User: The target is a bacterial repeat domain-containing protein: MVLAALLVIVASAACDNGPMEAGERGHDESGEESNASLTKTDVFDQTRGGARLILRWNETEQAFVGTAENVTSGVIRRVRVEVHLSNGTELGPTTPTDLASGESMPVRLDARGQVFDRWSAHAEVG
The starting nanobody is: QVQLVESGGGLVQAGGSLRLSCAASGFTISVWRMEWYRQAPGKEREGVARSSGNGHGTRYADSVKGRFTISRDNAKNTVYLQMNSLKPEDTAVYYCNVGVFGYGGGAYDYWGQGTQVTVSA

Co-folded model of the target and the binder:
């Protein structure tokens, strides 16, 4: 019983020592997958390294559209954004840019011509 | 769709002043990084001034420090470039732009037509 992880590598370290049998309570694979897991109606909203990325698919524009914000009190260096599509395509990374404290910038990654049903995103820093 | 319209250029004698305007539509400028660039004939476009969102500061090219001032009026959704002590070398088409995390076509096409500044000796 392997659920929730795209390619599930069962963690050798026990995360849950409950009495779950095969097919009952397995390892919880609800964690972040490295492959695309969001649908075209989902919103990505996560903060990494102080950069909060909000991103969603825009069907009319055929693009991922949103914002990246520095939610810290310092400068974040070399912020960049990328999207992974379920068809194996990677969009980005965008050109690295510093963000001053509290600064936001729009995000737009064009996916015109791509055929996919799921996606994931992340902001990288440093 | 984001649109930026520059205005306020013209012909001015050296030592004079001009104020350029950049009217934005399709987004609210208050949190966005807004930039002025210029392009002289035969040269590549170069950055002139930058205003970080939420009042987090400004930066200037060395060639314009002390003479140019970027500012914004969020109520009018407009960014300004006050240019004082103009020199013939400031002659260029001036453009504003918004900083963006972009990839692919369309996402980088926020450039307007610009406004011509000509400084006569």
């Amino acid at each position: 019983m392997v659920l929730a992880a795209l390619l599930v590598i069962v963690a050798s370290a026990a995360c849950d020592n409950g009495p779950m049998e095969a097919g009952e309570r397995g390892h919880d694979e609800s964690g972040e997958e490295s492959n695309a897991s969001l649908t075209k109606t989902d919103v990505f909203d996560q903060t990494r390294g102080g950069a909060r990325l909000i991103l969603r698919w825009n069907e009319t524009e055929q693009a991922f559209v949103g914002t990246a914000e520095n939610v810290t009190s310092g400068v974040i260096r070399r912020v960049r954004v990328e999207v992974h599509l379920s068809n194996g395509t990677e969009l980005g990374p965008t050109t690295p840019t510093d963000l001053a404290s509290g600064e936001s910038m729009p995000v737009r990654l064009d996916a015109r011509g791509q055929v996919f049903d799921r996606w994931s995103a992340h902001a990288e820093v440093g | 769709q984001v649109q930026l319209v520059e205005s306020g250029g013209g012909l001015v004698q050296a030592g004079g002043s001009l104020r350029l305007s950049c009217a934005a539509s399709g987004f609210t400028i208050s949190v966005w990084r807004m930039e002025w660039y210029r392009q002289a004939p035969g040269k590549e476009r170069e950055g002139v001034a930058r205003s970080s969102g939420n009042g987090h500061g400004t930066r200037y090219a060395d060639s314009v420090k002390g003479r140019f001032t970027i500012s914004r009026d969020n109520a009018k959704n407009t960014v300004y470039l006050q240019m004082n002590s103009l020199k013939p070398e400031d002659t260029a088409v001036y453009y504003c732009n918004v900083g963006v995390f972009g990839y692919g076509g369309g996402a980088y096409d926020y450039w307007g037509q610009g406004t011509q500044v000509t400084v006569s000796a």
Where do they meet?

Reply: Mainly along target Glu103 to Asp110 and the neighbouring Gly92 to Gly102 loop. Binder CDR3 pairs backbones with that strand, while CDR1 Arg33 forms a salt bridge with target Glu103. Numbering is sequential along each chain. Structures and binding verdicts alike are computed, with no experiment behind them. Each candidate is compared with the reference, the best design so far.

User: In CDR3, Gly104 grazes target Asp110. What does p.Gly104Trp do?

Reply: It underperforms badly in silico, with no reliable pose. The bulky ring may not fit this stretch of loop.

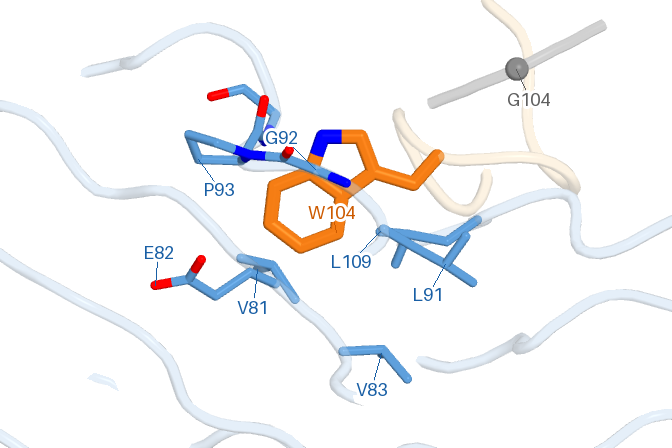
p.Gly104Trp overlaid on the earlier pose near target Leu91 and Leu109, with the old side chain gray, the new orange and target residues blue. The close-ups each come from a single predicted structure, whose polar contacts are dashed; the description keeps to bonds found in a majority of the models.

User: And p.Phe101Met with p.Tyr103Ser? Phe101 sits among target Val79, Val81, Met105 and Val107, and Tyr103 against target Leu91 and Leu109.

Reply: The pair is predicted to bind more tightly and becomes the reference. Met101 keeps much of the hydrophobic contact and the backbone bonds to target Pro106 and Arg108, while Ser103 hydrogen-bonds to that arginine. Slimmer side chains may seat the loop better, though neither swap can be credited alone.

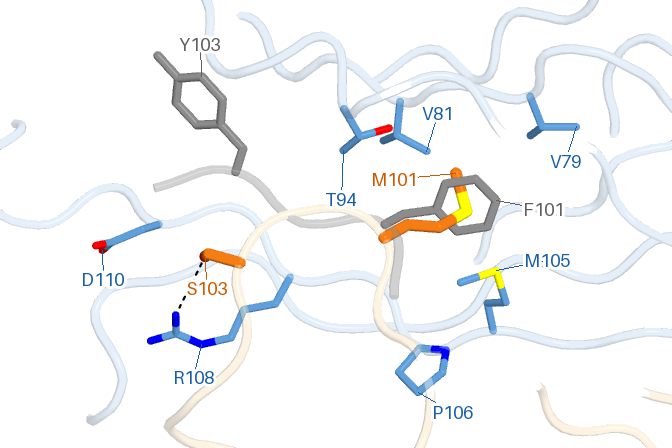
p.Phe101Met and p.Tyr103Ser with target Val79, Met105 and Arg108.

User: What about p.Gly102Phe plus p.Ala107Tyr? Gly102 brushes target Thr94 and Arg108; Ala107 contacts target Glu61 and Val65.

Reply: The predicted effect is strongly negative, leaving the pose uncertain. Either ring could crowd the loop.

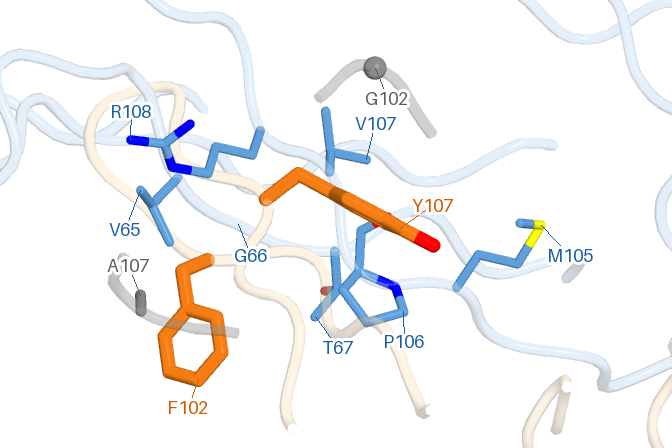
p.Gly102Phe and p.Ala107Tyr overlaid on the earlier pose near target Val65 and Arg108.

User: Met101 lies against target Val79, Met105 and Val107. How does p.Met101Ala fare?

Reply: It is expected to be a far weaker binder, with no dependable placement. Alanine probably leaves empty a hydrophobic hollow that methionine or phenylalanine can fill.

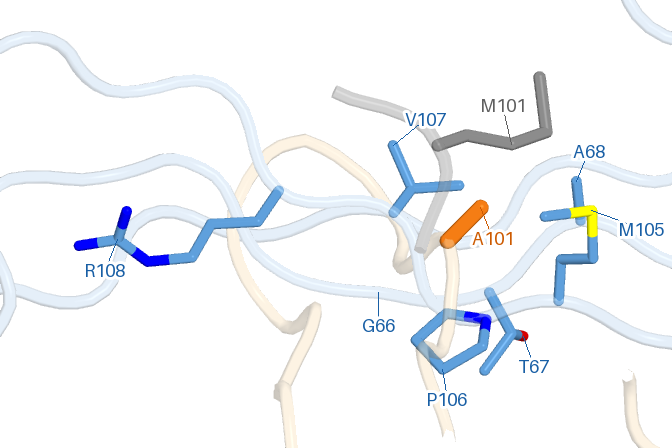
p.Met101Ala overlaid on the earlier pose near target Met105 and Val107.

User: And p.Gly102Ser, at the glycine skimming target Thr94 and Arg108?

Reply: Predicted binding is about unchanged. The pose shifts and Ser102 pairs backbones with target Thr95, but binder Ser103 and Gly104 lose backbone bonds to target Arg108, perhaps cancelling the gain.

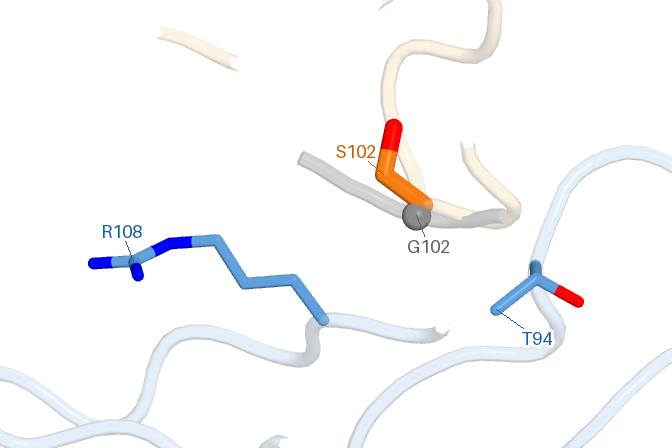
p.Gly102Ser with target Thr94 and Arg108.

User: Gly104's backbone now bonds to target Arg108. What does p.Gly104Asp do?

Reply: It is expected to hurt. The binder moves, and Asp104 only grazes target Thr95. Losing the arginine bond may explain the cost.

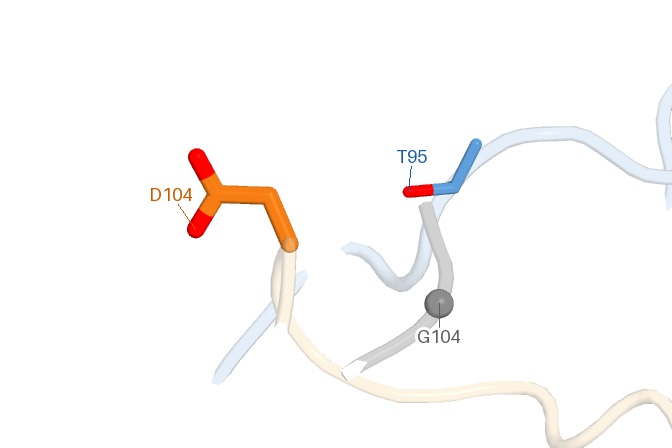
p.Gly104Asp near target Thr95, with the old binder overlaid on the new pose.

User: How about p.Gly99Pro? This CDR3 glycine lightly touches target Met105 and Pro106.

Reply: It outperforms by a wide margin in silico and becomes the reference. Pro99 rests on target Met105, and binder Val100 gains contact with target Val107, although binder Ser103 loses its backbone pairing. Proline's ring probably stiffens the loop in a shape that suits the strand.

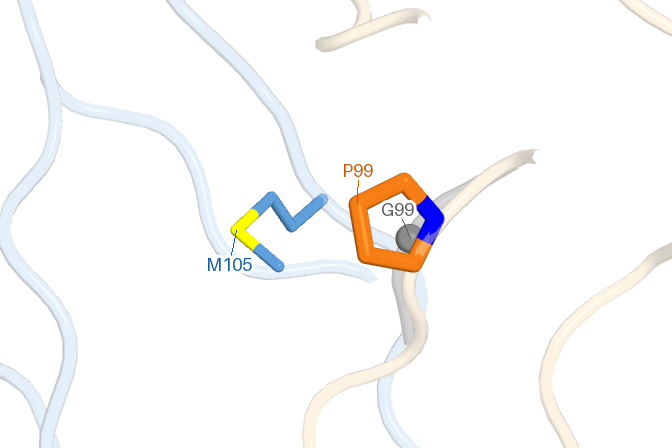
p.Gly99Pro with target Met105.

User: Binder Tyr110 leans on target Pro106. What happens with p.Tyr110His?

Reply: The predicted effect is neutral, so the reference stays. His110 makes no lasting contact, suggesting this one is dispensable.

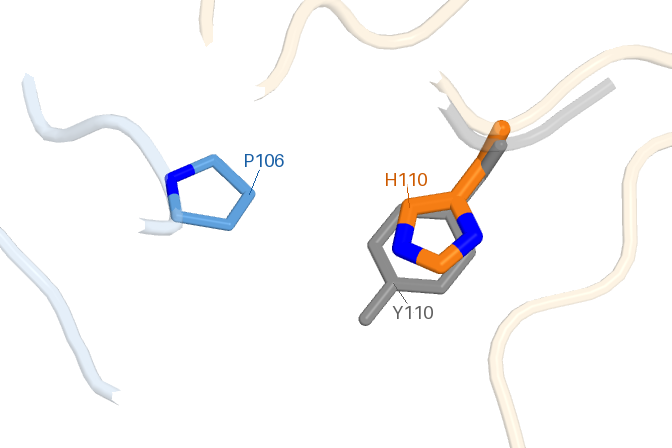
p.Tyr110His with target Pro106.

User: In CDR2, Gly53's backbone bonds to target Glu103. And p.Gly53Phe?

Reply: It is predicted to bind more weakly. Phe53 lies across target Ser101 to Glu103, but its backbone bond goes, as does binder Arg33's bond to target Thr97. Bulk probably disturbs this polar network.

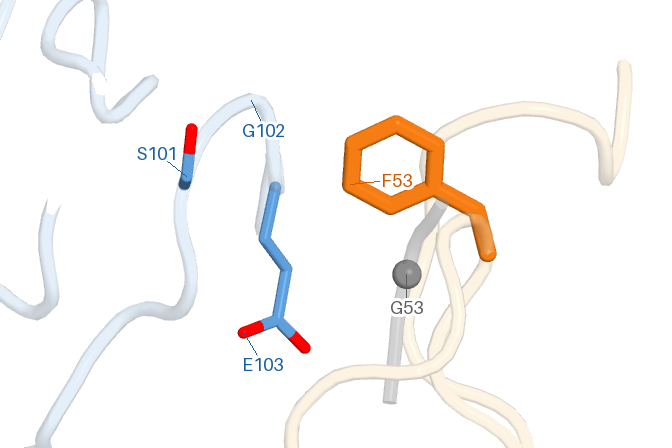
p.Gly53Phe with target Ser101, Gly102 and Glu103.

User: What about p.Gly104Asp in the present reference, where Gly104 has no steady target contact?

Reply: Here it is expected to be a stronger binder, and it becomes the reference. Asp104 has no steady contact either, so contacts don't explain the gain. With Pro99 present, there is no longer a bond from this position to target Arg108 to lose, which may be why the earlier penalty disappears.

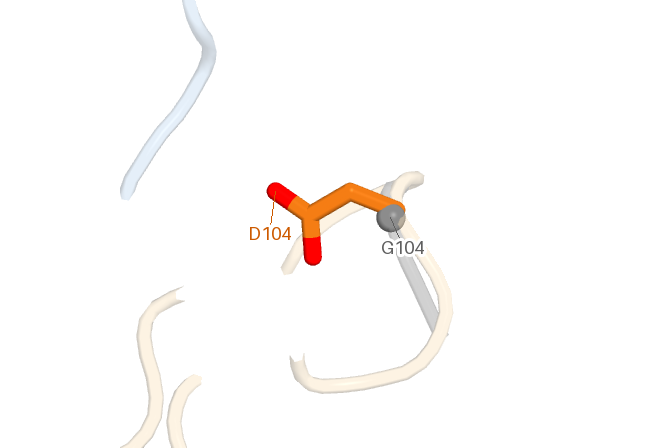
p.Gly104Asp, with no target residue close enough to draw.

User: And p.Pro99Ile with p.Ser103Thr? Pro99 rests on target Met105; Ser103 skims target Gly92 to Thr94 and Leu109.

Reply: Together they are expected to hurt severely, and no credible pose emerges. Losing proline's constraint is a plausible cause, but threonine may contribute.

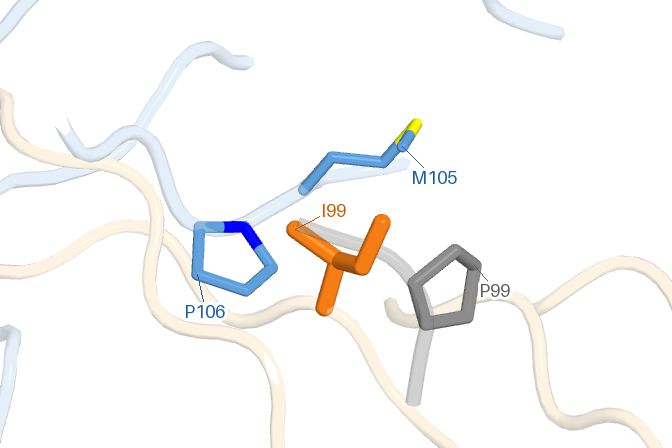
p.Pro99Ile overlaid on the earlier pose near target Met105 and Pro106.

User: Binder Tyr108 lies against target Arg108. What does p.Tyr108Val do?

Reply: It underperforms in silico. The pose shifts, valine scarcely reaches the arginine, and binder Val100 loses contact with it too. A broad aromatic face likely suits arginine's flat, charged group better.

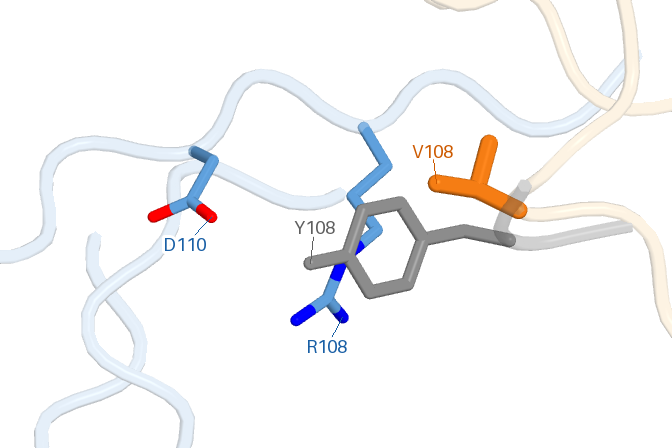
p.Tyr108Val with target Arg108 and Asp110.

User: How about p.Gly26Tyr with p.Gly53Ser? CDR1 Gly26 makes no steady contact, while Gly53 bonds to target Glu103.

Reply: The predicted effect is negative. Tyr26 stays off the target, and in a shifted pose Ser53 touches target Glu103 without the backbone bond. That echoes Phe53, though Tyr26 cannot be cleared.

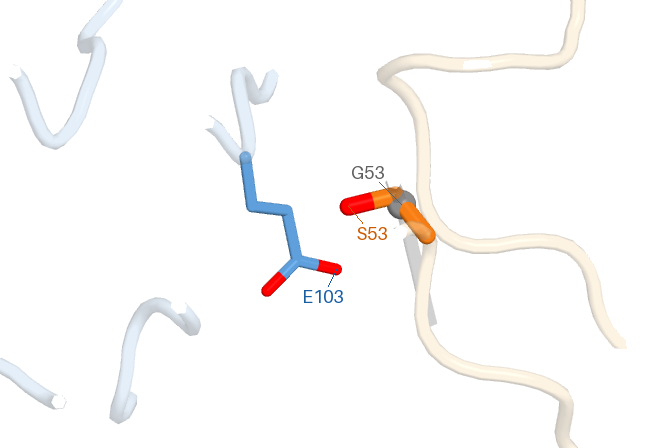
p.Gly53Ser with target Glu103.

User: CDR2 Ser52 just reaches target Glu103. And p.Ser52Lys?

Reply: It performs much the same in silico. Lys52 only brushes target Ala100 and Glu103, forming no salt bridge. Binder Gly102 gains a bond to target Thr95 while binder Arg33 loses one to target Thr97, perhaps an even trade.

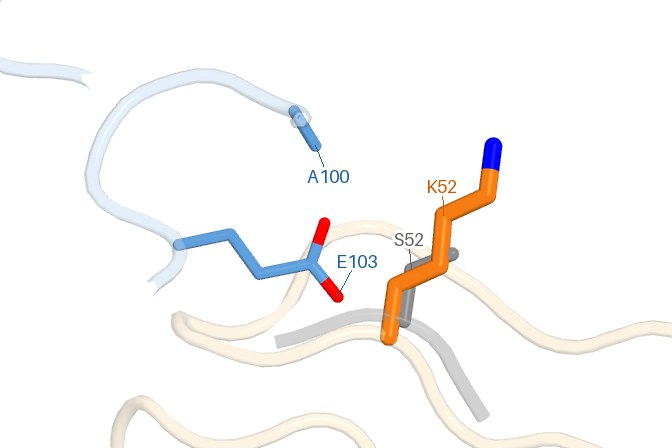
p.Ser52Lys with target Ala100 and Glu103.

User: What about p.Ser52Gln plus p.Tyr110Arg, at the binder residues by target Glu103 and Pro106, respectively?

Reply: This candidate is expected to be a weaker binder. Gln52 still grazes the glutamate, and Arg110 makes no stable contact. The pose moves and binder Val100 and Tyr108 leave target Arg108, which may be the cost; either swap could be responsible.

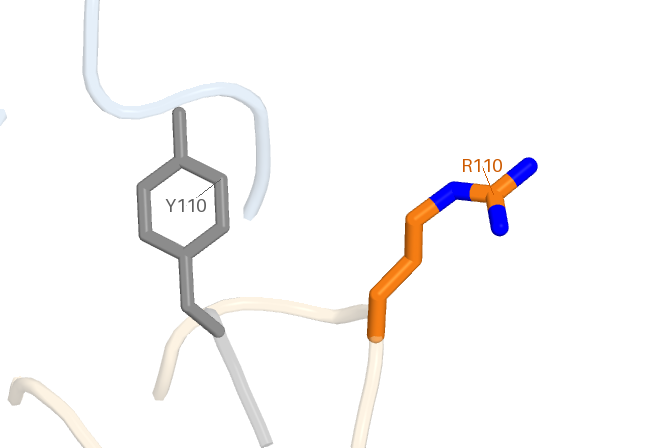
p.Tyr110Arg, with the old binder overlaid on the new pose and no target residue close enough to draw.

User: And p.Pro99Gly with p.Tyr108Arg, replacing the binder residues on target Met105 and Arg108?

Reply: The pair is predicted to bind far more weakly, with no trustworthy pose. It undoes the proline gain and may also set two positive charges against each other.

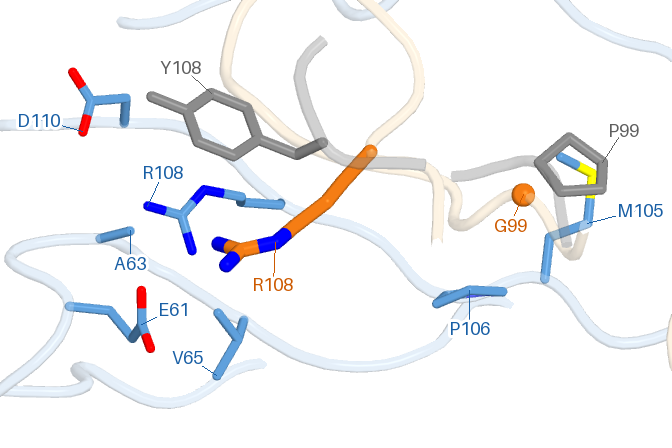
p.Pro99Gly and p.Tyr108Arg overlaid on the earlier pose near target Met105 and Arg108.

User: How do p.Val100Tyr and p.Ser103His fare together? Val100 spans target Pro106 to Arg108, and Ser103 skims target Leu109 and the nearby loop.

Reply: They are expected to hurt. His103 settles on target Leu109, but Tyr100 misses target Val107 and binder Tyr108 loses target Arg108. The added bulk of either may unseat CDR3.

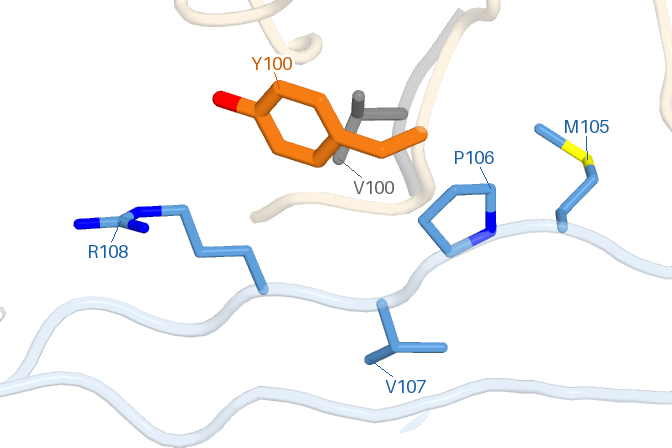
p.Val100Tyr with target Pro106, Val107 and Arg108.

User: CDR1 Val31 touches target Ser104 and pairs backbones with it. What does p.Val31Leu do?

Reply: Predicted binding hardly changes. Leu31 loses the packing but keeps the backbone bond, which probably matters more.

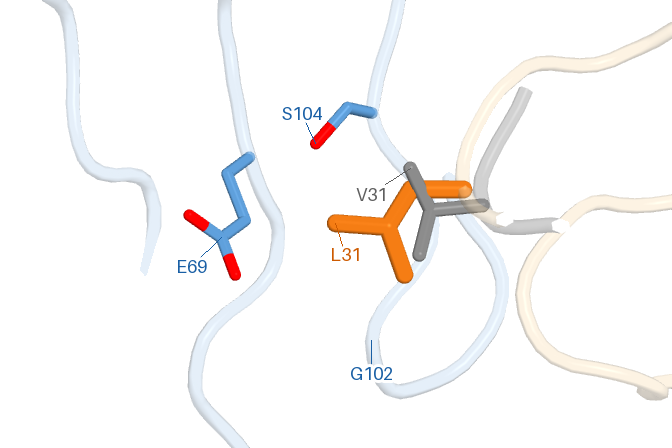
p.Val31Leu with target Ser104.

User: Which design comes out best?

Reply: The one carrying p.Gly99Pro, p.Phe101Met, p.Tyr103Ser and p.Gly104Asp. It has a confidently modelled interface and is predicted to bind far more tightly than the start.
Its sequence is: QVQLVESGGGLVQAGGSLRLSCAASGFTISVWRMEWYRQAPGKEREGVARSSGNGHGTRYADSVKGRFTISRDNAKNTVYLQMNSLKPEDTAVYYCNVPVMGSDGGAYDYWGQGTQVTVSA

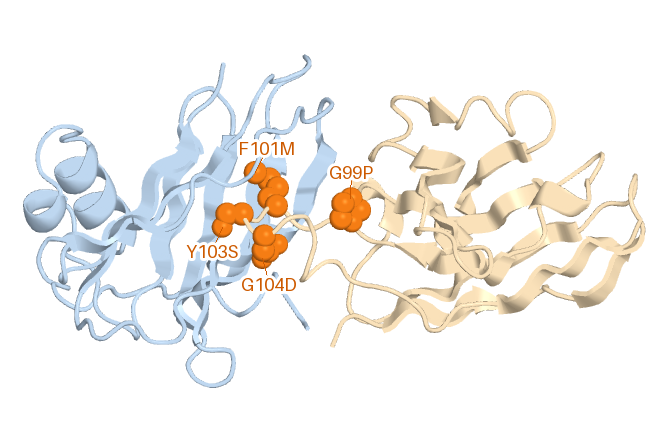
The final complex, with the target pale blue, the binder pale orange and side chains that differ from the start as orange spheres.

User: What does this target want from a binder?

Reply: The predictions favor a CDR3 held along the target's strand. That means binder Pro99 on target Met105, compact Val100 beside it, and a long hydrophobic side chain such as methionine at binder position 101, reaching target Val79, Met105 and Val107 while its backbone pairs with target Pro106 and Arg108. They also favor an aromatic residue at binder position 108 against target Arg108, and binder Gly53 and Arg33 bonding to target Glu103. Small residues appear to suit binder positions 102 and 103, while Asp104 is favored only in the Pro99 background.

Binder positions 31, 52 and 110 tolerate some single swaps. The predictions argue against bulky rings at binder positions 53 and 104, shrinking 101 or 108, and combinations that remove Pro99.